User: What surface of the target does this binder cover?

Expert: The target is LutR, an HTH-type transcriptional regulator from Fundidesulfovibrio, possibly just one domain of it. The 64-residue minibinder lays two helices over a mostly helical, hydrophobic patch bordered by charged side chains. All structures and binding outcomes here are computed, not measured.

User: These are the starting sequences.

Target: MLDDAHHARFMEMQVARRPGRIRDVMEFRLLLEPEVAALAARRRTPEDLERLRRVLEEQDRCADADFAGLDARFHMALARCTGNEVVWETAAMLRDLVSESRAAPLITEARRAGSLHDHRLILEALEQGDPRACREAMREHLLHTGEEAGQAAARKG

Binder: MSEETRTLLLFIKIFKRAIKLQEKRGSPDSQDMIEFLEPYYDKLKERYRRSRADDDADEAAAAA

The two are predicted to dock like this:
Amino acid sequence: MLDDAHHARFMEMQVARRPGRIRDVMEFRLLLEPEVAALAARRRTPEDLERLRRVLEEQDRCADADFAGLDARFHMALARCTGNEVVWETAAMLRDLVSESRAAPLITEARRAGSLHDHRLILEALEQGDPRACREAMREHLLHTGEEAGQAAARKG
Amino acid sequence: MSEETRTLLLFIKIFKRAIKLQEKRGSPDSQDMIEFLEPYYDKLKERYRRSRADDDADEAAAAA
Repeated sequence: MLDDAHHARFMEMQVARRPGRIRDVMEFRLLLEPEVAALAARRRTPEDLERLRRVLEEQDRCADADFAGLDARFHMALARCTGNEVVWETAAMLRDLVSESRAAPLITEARRAGSLHDHRLILEALEQGDPRACREAMREHLLHTGEEAGQAAARKG
Repeated sequence: MSEETRTLLLFIKIFKRAIKLQEKRGSPDSQDMIEFLEPYYDKLKERYRRSRADDDADEAAAAA
């Protein structure tokens, strides 16, 4: 629903990758995504849960090169549960902005396992329909992955 | 107030807070971030007004 001028400005932000930009994006994610998770807990359908389970199963088995893309799919599927088009569009643009770091470093086994653990906790809370648990699980996930996302943005070159 | 209207109001508050934090920071990166966020904030406000108007019309119809 956003116009071409906004899209152009968004693309300009993607090319201006500075340390302050990464911090600002992560700060925004910490304000938004825990609340998205809490709302998702109240609104998810069985179909939504099945979709999230499949993404997580794929992420658990994927090659390291595919991990970041499947991580983004998990977050996008969660935003979709809210039923709010603007929230979903914001998540999609943030995904692209974060993945402009594209220089995803080699993910370590520990970071891979940690991210999967975080996602399982989010999914468990979502299955229970517990908004508070979903909010907190997402918040902890973002704190754990903030360095990983920042490292990906900084390292690839 | 409908669920949709409540959701829109919640996210309006989130975007408003995010913009205020960037205004307080005041850096060149902050201006870019505000410009990124403002169209979403504006669209959320527009959708909220429509959703609220629909709620009001529904309440009026039920009262009649």

Each candidate changes the template, the best binder so far. What does Thr5Ser do in helix 1, where threonine has no steady target contact?

Expert: Predicted binding is essentially unchanged, so the template stays. Serine makes no steady contact either.

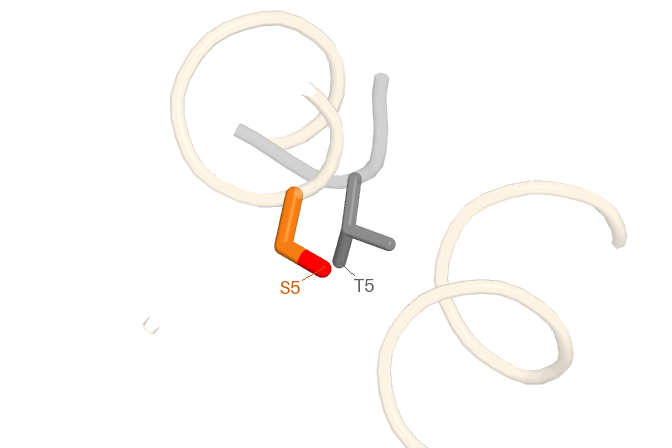
Thr5Ser, with the old side chain gray, the new one orange, and no target residue near enough to appear in the blue used for them. Only one of the repeated predictions is pictured each time, with dashes for its possible hydrogen bonds; only those that persist from model to model count as bonds in the text.

User: Met33 in helix 2 rests against the target's Phe28. What about Met33Leu?

Expert: Computed binding drops sharply. Leucine touches the target's Asp24 instead, and its shorter, branched side chain may fit this space less well than flexible methionine.

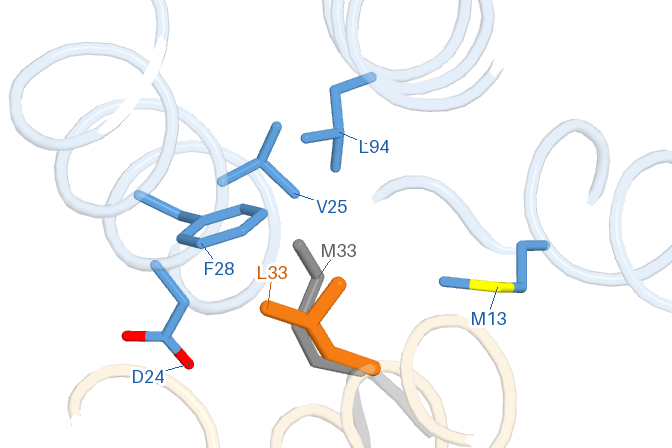
Met33Leu with target Met13, Asp24, Val25, Phe28 and Leu94.

User: And Arg47Gln, where the helix 2 arginine only grazes the target's Glu85 and Val86?

Expert: Predicted binding is improved, making this the template. Glutamine hydrogen-bonds to the target's Asn84, and the binder's Met33 picks up target Val25. A compact amide probably suits this edge better than a long charged side chain.

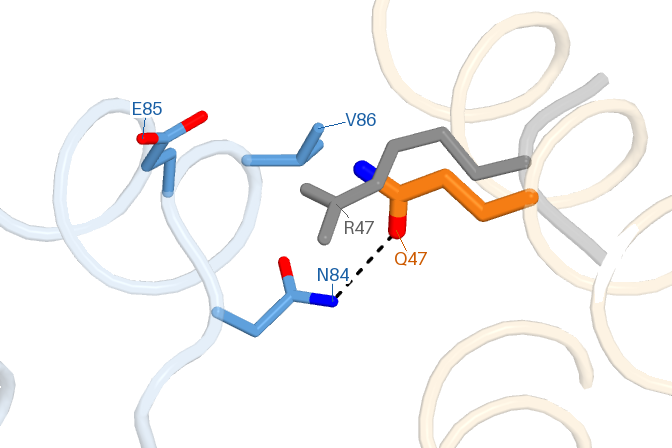
Arg47Gln with target Asn84, Glu85 and Val86.

User: How does Pro39Val fare? That helix 2 proline sits against the target's His6.

Expert: Computed binding goes down a long way. Valine keeps that contact, but the binder's Glu35 loses its salt bridge to target Arg9, and its Phe36 loses target His6 and Met13. Proline may shape the helix in a way that positions these neighbors.

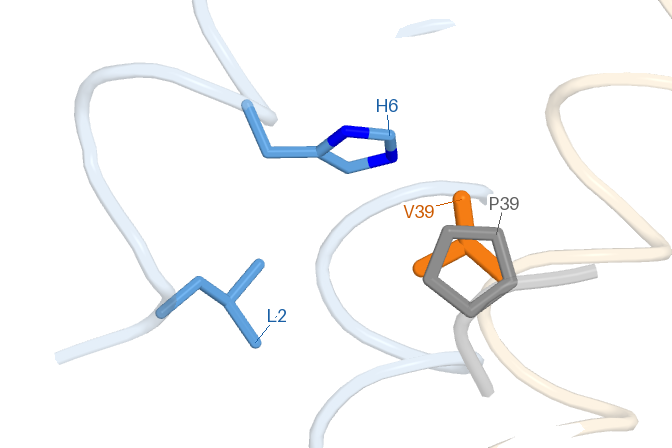
Pro39Val with target Leu2 and His6.

User: Arg25 in helix 1 forms salt bridges with the target's Asp24 and Glu27, close to target Arg23. What happens with Arg25Gln?

Expert: Predicted binding is greatly reduced, and no reliable pose emerges. The two salt bridges, which neutral glutamine cannot make, likely outweigh any repulsion from Arg23.

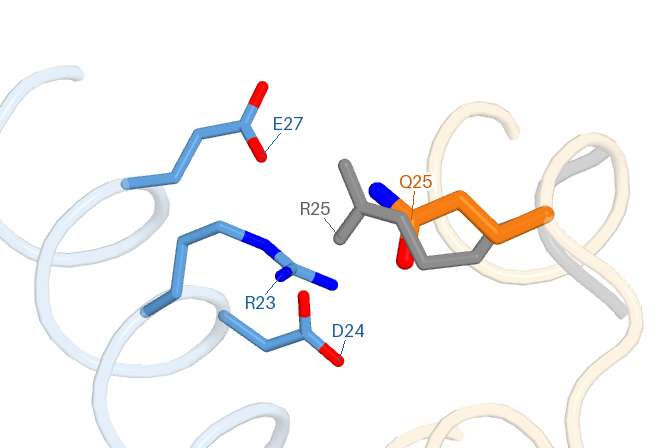
Arg25Gln with target Arg23, Asp24 and Glu27.

User: What of Tyr40Asn, in helix 2? Tyrosine covers the target's Leu2, Val86, Glu89 and Thr90.

Expert: Computed binding falls steeply, leaving the binder's placement uncertain. Small, polar asparagine presumably cannot replace the ring's broad packing surface.

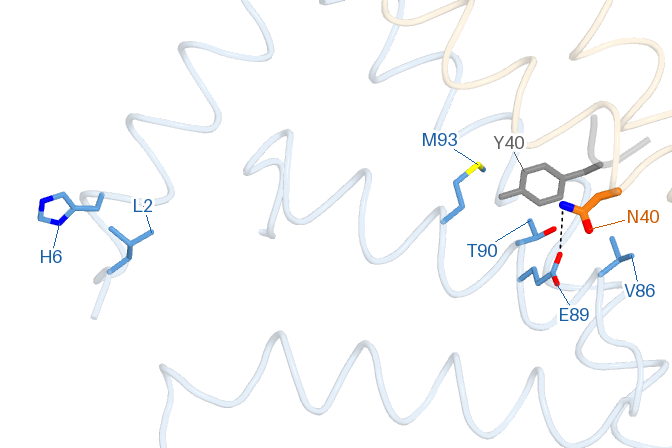
Tyr40Asn with target Leu2, His6, Val86, Glu89, Thr90 and Met93.

User: And Pro39Lys, at the proline beside the target's His6?

Expert: Predicted binding is much reduced, with no dependable pose. Since valine and lysine differ so much, the shared loss of proline's backbone constraint is a plausible cause.

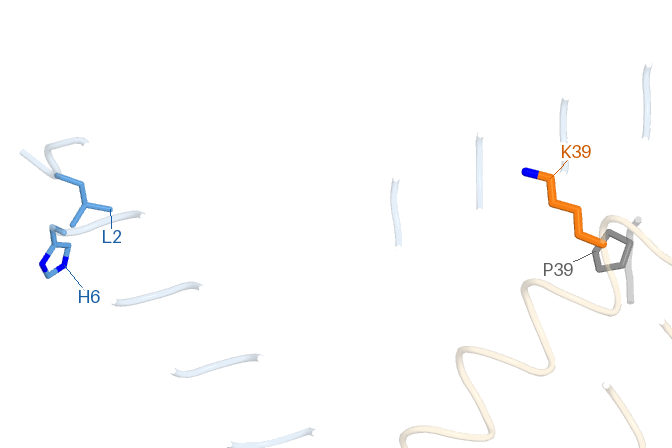
Pro39Lys with target Leu2 and His6.

User: Ala18 in helix 1 touches the target's Phe28. What does Ala18Leu do?

Expert: Computed binding goes far down, and the complex has no clear arrangement. Alanine probably lets the helix approach the ring closely, leaving no room for leucine.

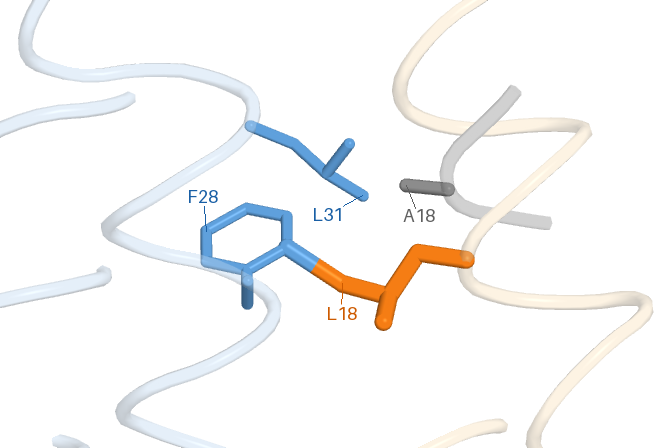
Ala18Leu with target Phe28 and Leu31.

User: Leu37 meets the same target Phe28 from helix 2. What about Leu37Asp?

Expert: Predicted binding is heavily reduced, without a trustworthy pose. Burying a charge against this hydrophobic ring is likely costly.

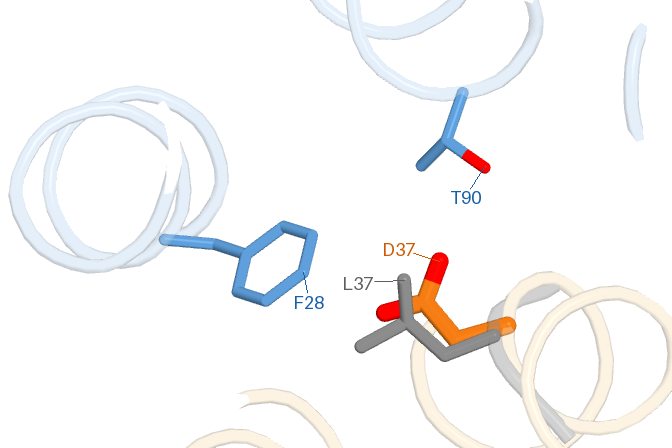
Leu37Asp, overlaid on the template's pose, with target Phe28 and Thr90.

User: What about Gln22Met with Asp29Ser? Gln22 in helix 1 touches the target's Asp24, while Asp29 in helix 2 forms salt bridges with target Arg18 and Arg21.

Expert: Computed binding goes up, and both changes enter the template. Methionine still touches Asp24, while serine hydrogen-bonds to Asp24 and the backbone of Arg21. The binder's Ser30 gains a backbone hydrogen bond to Asp24, and its Pro28 meets target Arg18. Removing a negative charge near Asp24 may help, but neither change can be credited alone.

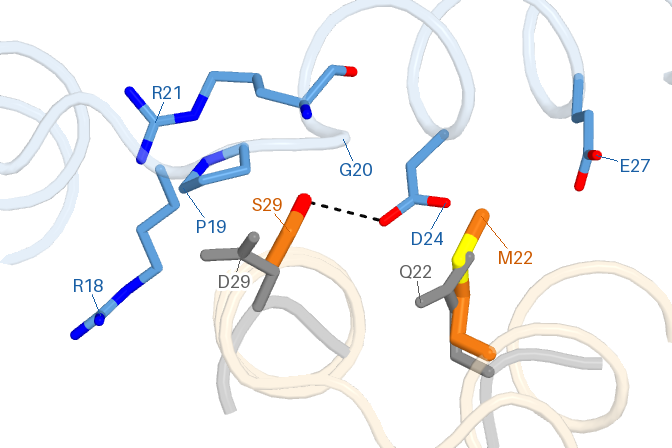
Gln22Met and Asp29Ser with target Arg18, Pro19, Gly20, Arg21, Asp24 and Glu27.

User: How does Leu37Arg do, replacing the leucine against the target's Phe28?

Expert: Predicted binding falls sharply, and no convincing pose is found. Both charges now fare poorly here, suggesting that the position needs a hydrophobic side chain.

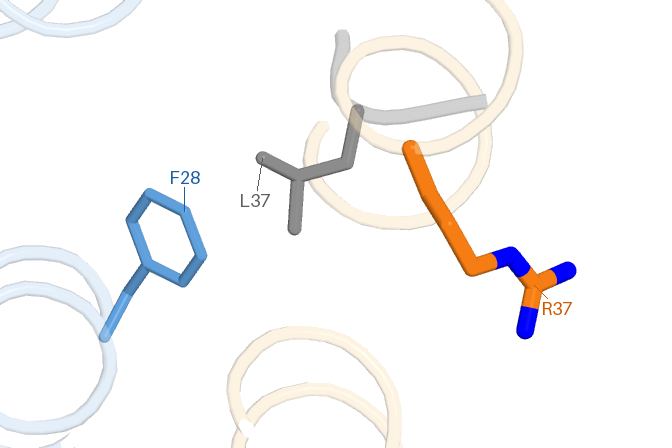
Leu37Arg, overlaid on the template's pose, with target Phe28.

User: And Pro28Phe, at the helix 2 proline touching the target's Arg18?

Expert: Computed binding is greatly reduced, with the pose unresolved. Proline may help start this helix, or phenylalanine may simply be too bulky.

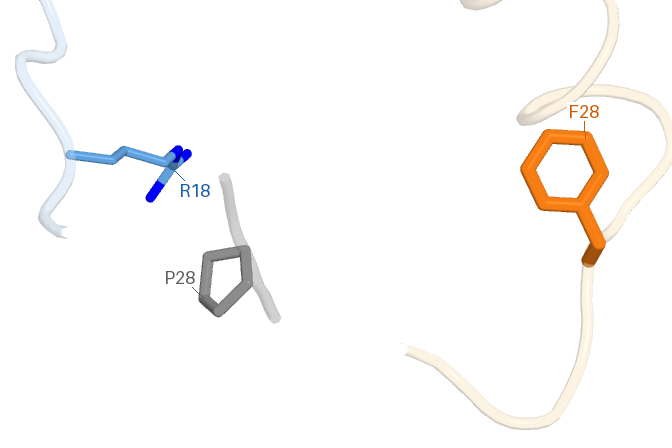
Pro28Phe, overlaid on the template's pose, with target Arg18.

User: Glu35 in helix 2 now just brushes the target's His6. What does Glu35Asp do?

Expert: Predicted binding stays about level, so the template keeps glutamate. Aspartate forms a salt bridge with target Arg9, but this pairing apparently adds little.

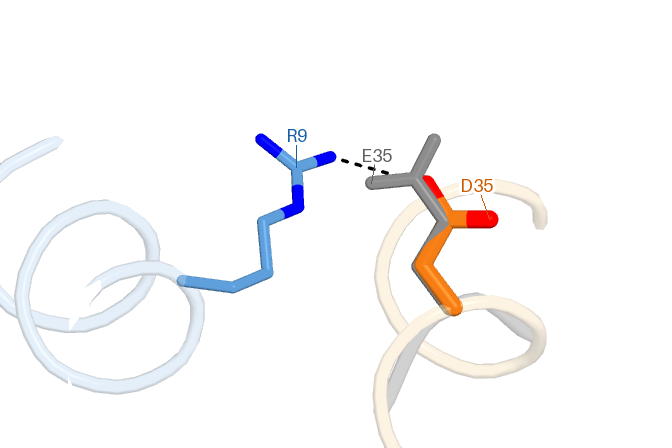
Glu35Asp with target Arg9.

User: What about Phe11Tyr? This helix 1 ring lies among the target's Leu32, Leu39 and Val87.

Expert: Computed binding goes down substantially. Tyrosine keeps all three contacts, though the binder's Thr7 loses its hydrogen bond to target Arg43. The contacts don't fully explain the drop, but the added hydroxyl may be poorly accommodated in a hydrophobic pocket.

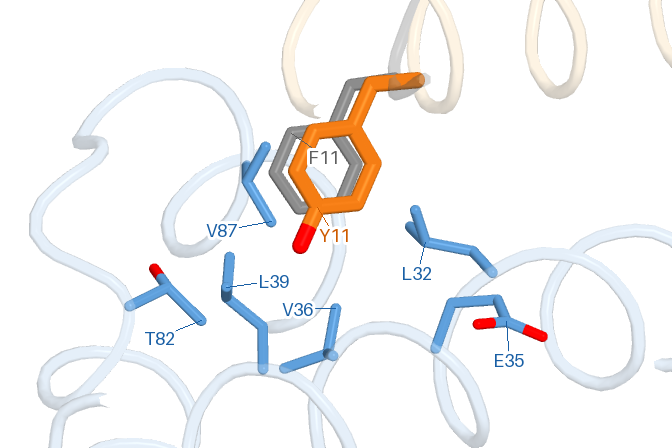
Phe11Tyr with target Leu32, Glu35, Val36, Leu39, Thr82 and Val87.

User: And Phe36Lys in helix 2, where the ring contacts the target's Phe10, Met13, Met93 and Leu94?

Expert: Predicted binding is improved, and the template takes the lysine. It lies against target Leu97, near the like-charged Arg21, which hardly explains the gain. Elsewhere, the binder's Arg17 gains a salt bridge to target Asp4, and its Thr7 and Phe11 gain target Leu39 and Glu35, respectively. Removing the ring may let the binder settle differently.

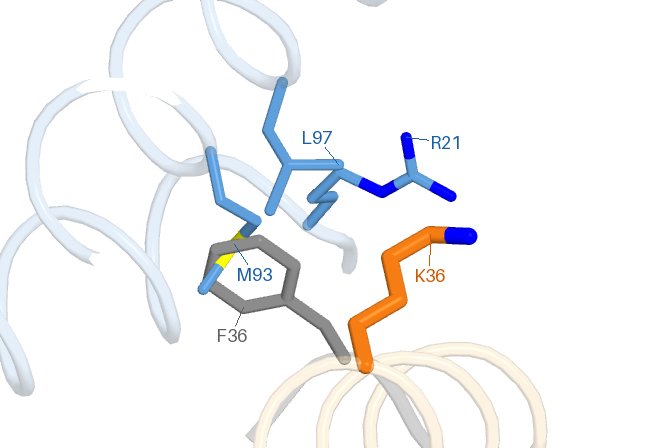
Phe36Lys, with the old binder overlaid on the new pose, beside target Arg21, Met93 and Leu97.

User: What happens with Lys36Trp plus Tyr40Arg? That lysine touches the target's Leu97, and the tyrosine its Val86, Glu89 and Met93.

Expert: Computed binding goes down. Tryptophan takes up target Glu89, Thr90 and Met93, while arginine keeps only Val86, and the binder's Arg17 loses its bridge to target Asp4. Restoring a ring at 36, losing one at 40, or both could be responsible.

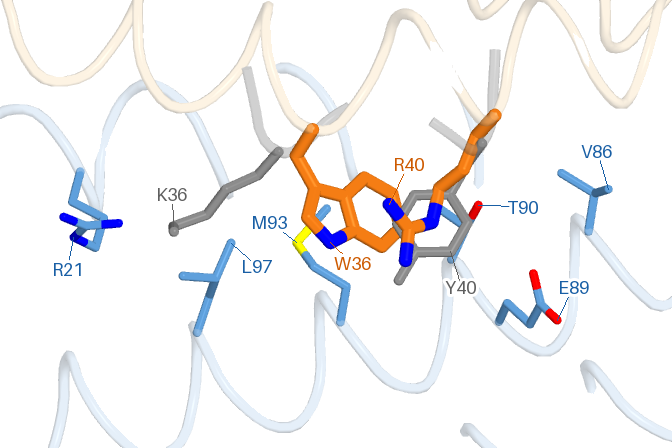
Lys36Trp and Tyr40Arg with target Arg21, Val86, Glu89, Thr90, Met93 and Leu97.

User: And Glu3Met with Ser30Lys? Glu3 in helix 1 skims the target's Arg42, and Ser30 in helix 2 hydrogen-bonds to target Asp24.

Expert: Predicted binding is strongly reduced. Methionine finds no steady partner. Lysine forms a salt bridge with Asp24 but sits near target Arg23, and the binder's Arg17 again loses target Asp4. Crowding or repulsion at the lysine is plausible, though the two changes cannot be separated.

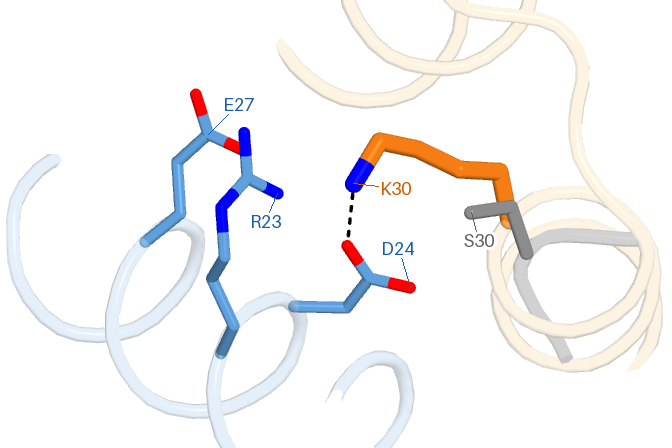
Ser30Lys with target Arg23, Asp24 and Glu27.

User: Ser29 now rests on the target's Gly20. What does Ser29Leu do?

Expert: Computed binding barely moves, so serine stays. Leucine touches the same glycine, suggesting that the hydroxyl is dispensable in this template.

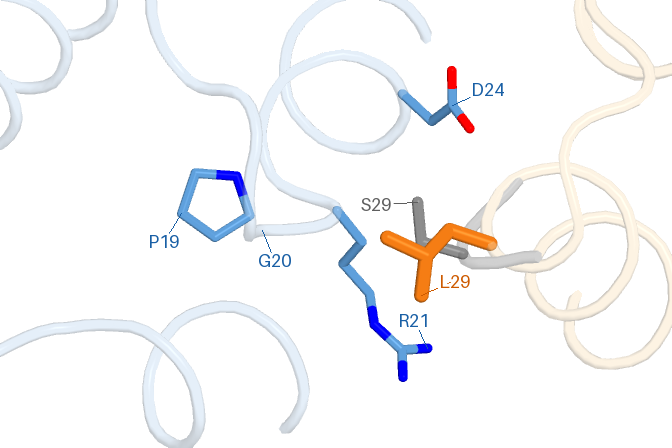
Ser29Leu with target Pro19, Gly20, Arg21 and Asp24.

User: Which design is best overall?

Expert: The one carrying Gln22Met, Asp29Ser, Phe36Lys and Arg47Gln. Its predicted binding is greatly improved over the start, and its interface is modelled with confidence.

Final binder: MSEETRTLLLFIKIFKRAIKLMEKRGSPSSQDMIEKLEPYYDKLKEQYRRSRADDDADEAAAAA

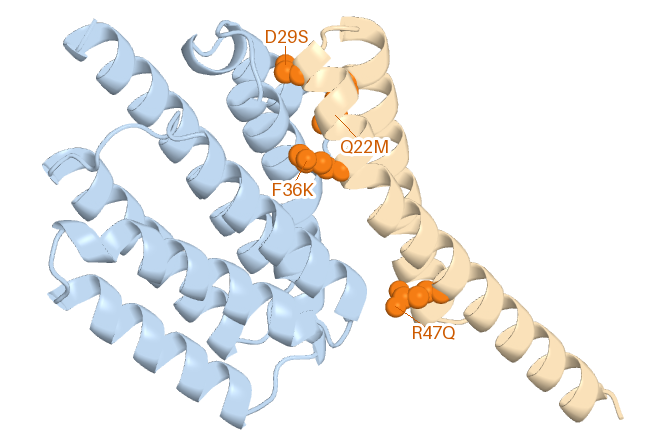
The final complex, with the target pale blue, the binder pale orange, and side chains that differ from the start as orange spheres.

User: So what does this target want from a binder?

Expert: The predictions favor a closely fitted hydrophobic center. Around the target's Phe28, that means a small Ala18 and a nonpolar Leu37 on the binder, with flexible Met33 alongside. The binder's Phe11 fills the pocket formed by target Leu32, Leu39 and Val87, and its aromatic Tyr40 covers target Val86, Glu89 and Met93.

At the rim, they favor the binder's positive Arg25 facing target Asp24 and Glu27, and its Gln47 amide at target Asn84. They also prefer lysine to phenylalanine at binder position 36, and Met22 with Ser29 as a pair. Binder positions 5, 29 and 35 tolerate the single changes tried.

The predictions argue against charge at binder position 37, bulk at 18, leucine at 33, a hydroxyl on the ring at 11, a small polar residue at 40, neutralizing Arg25, and replacing Pro28 or Pro39.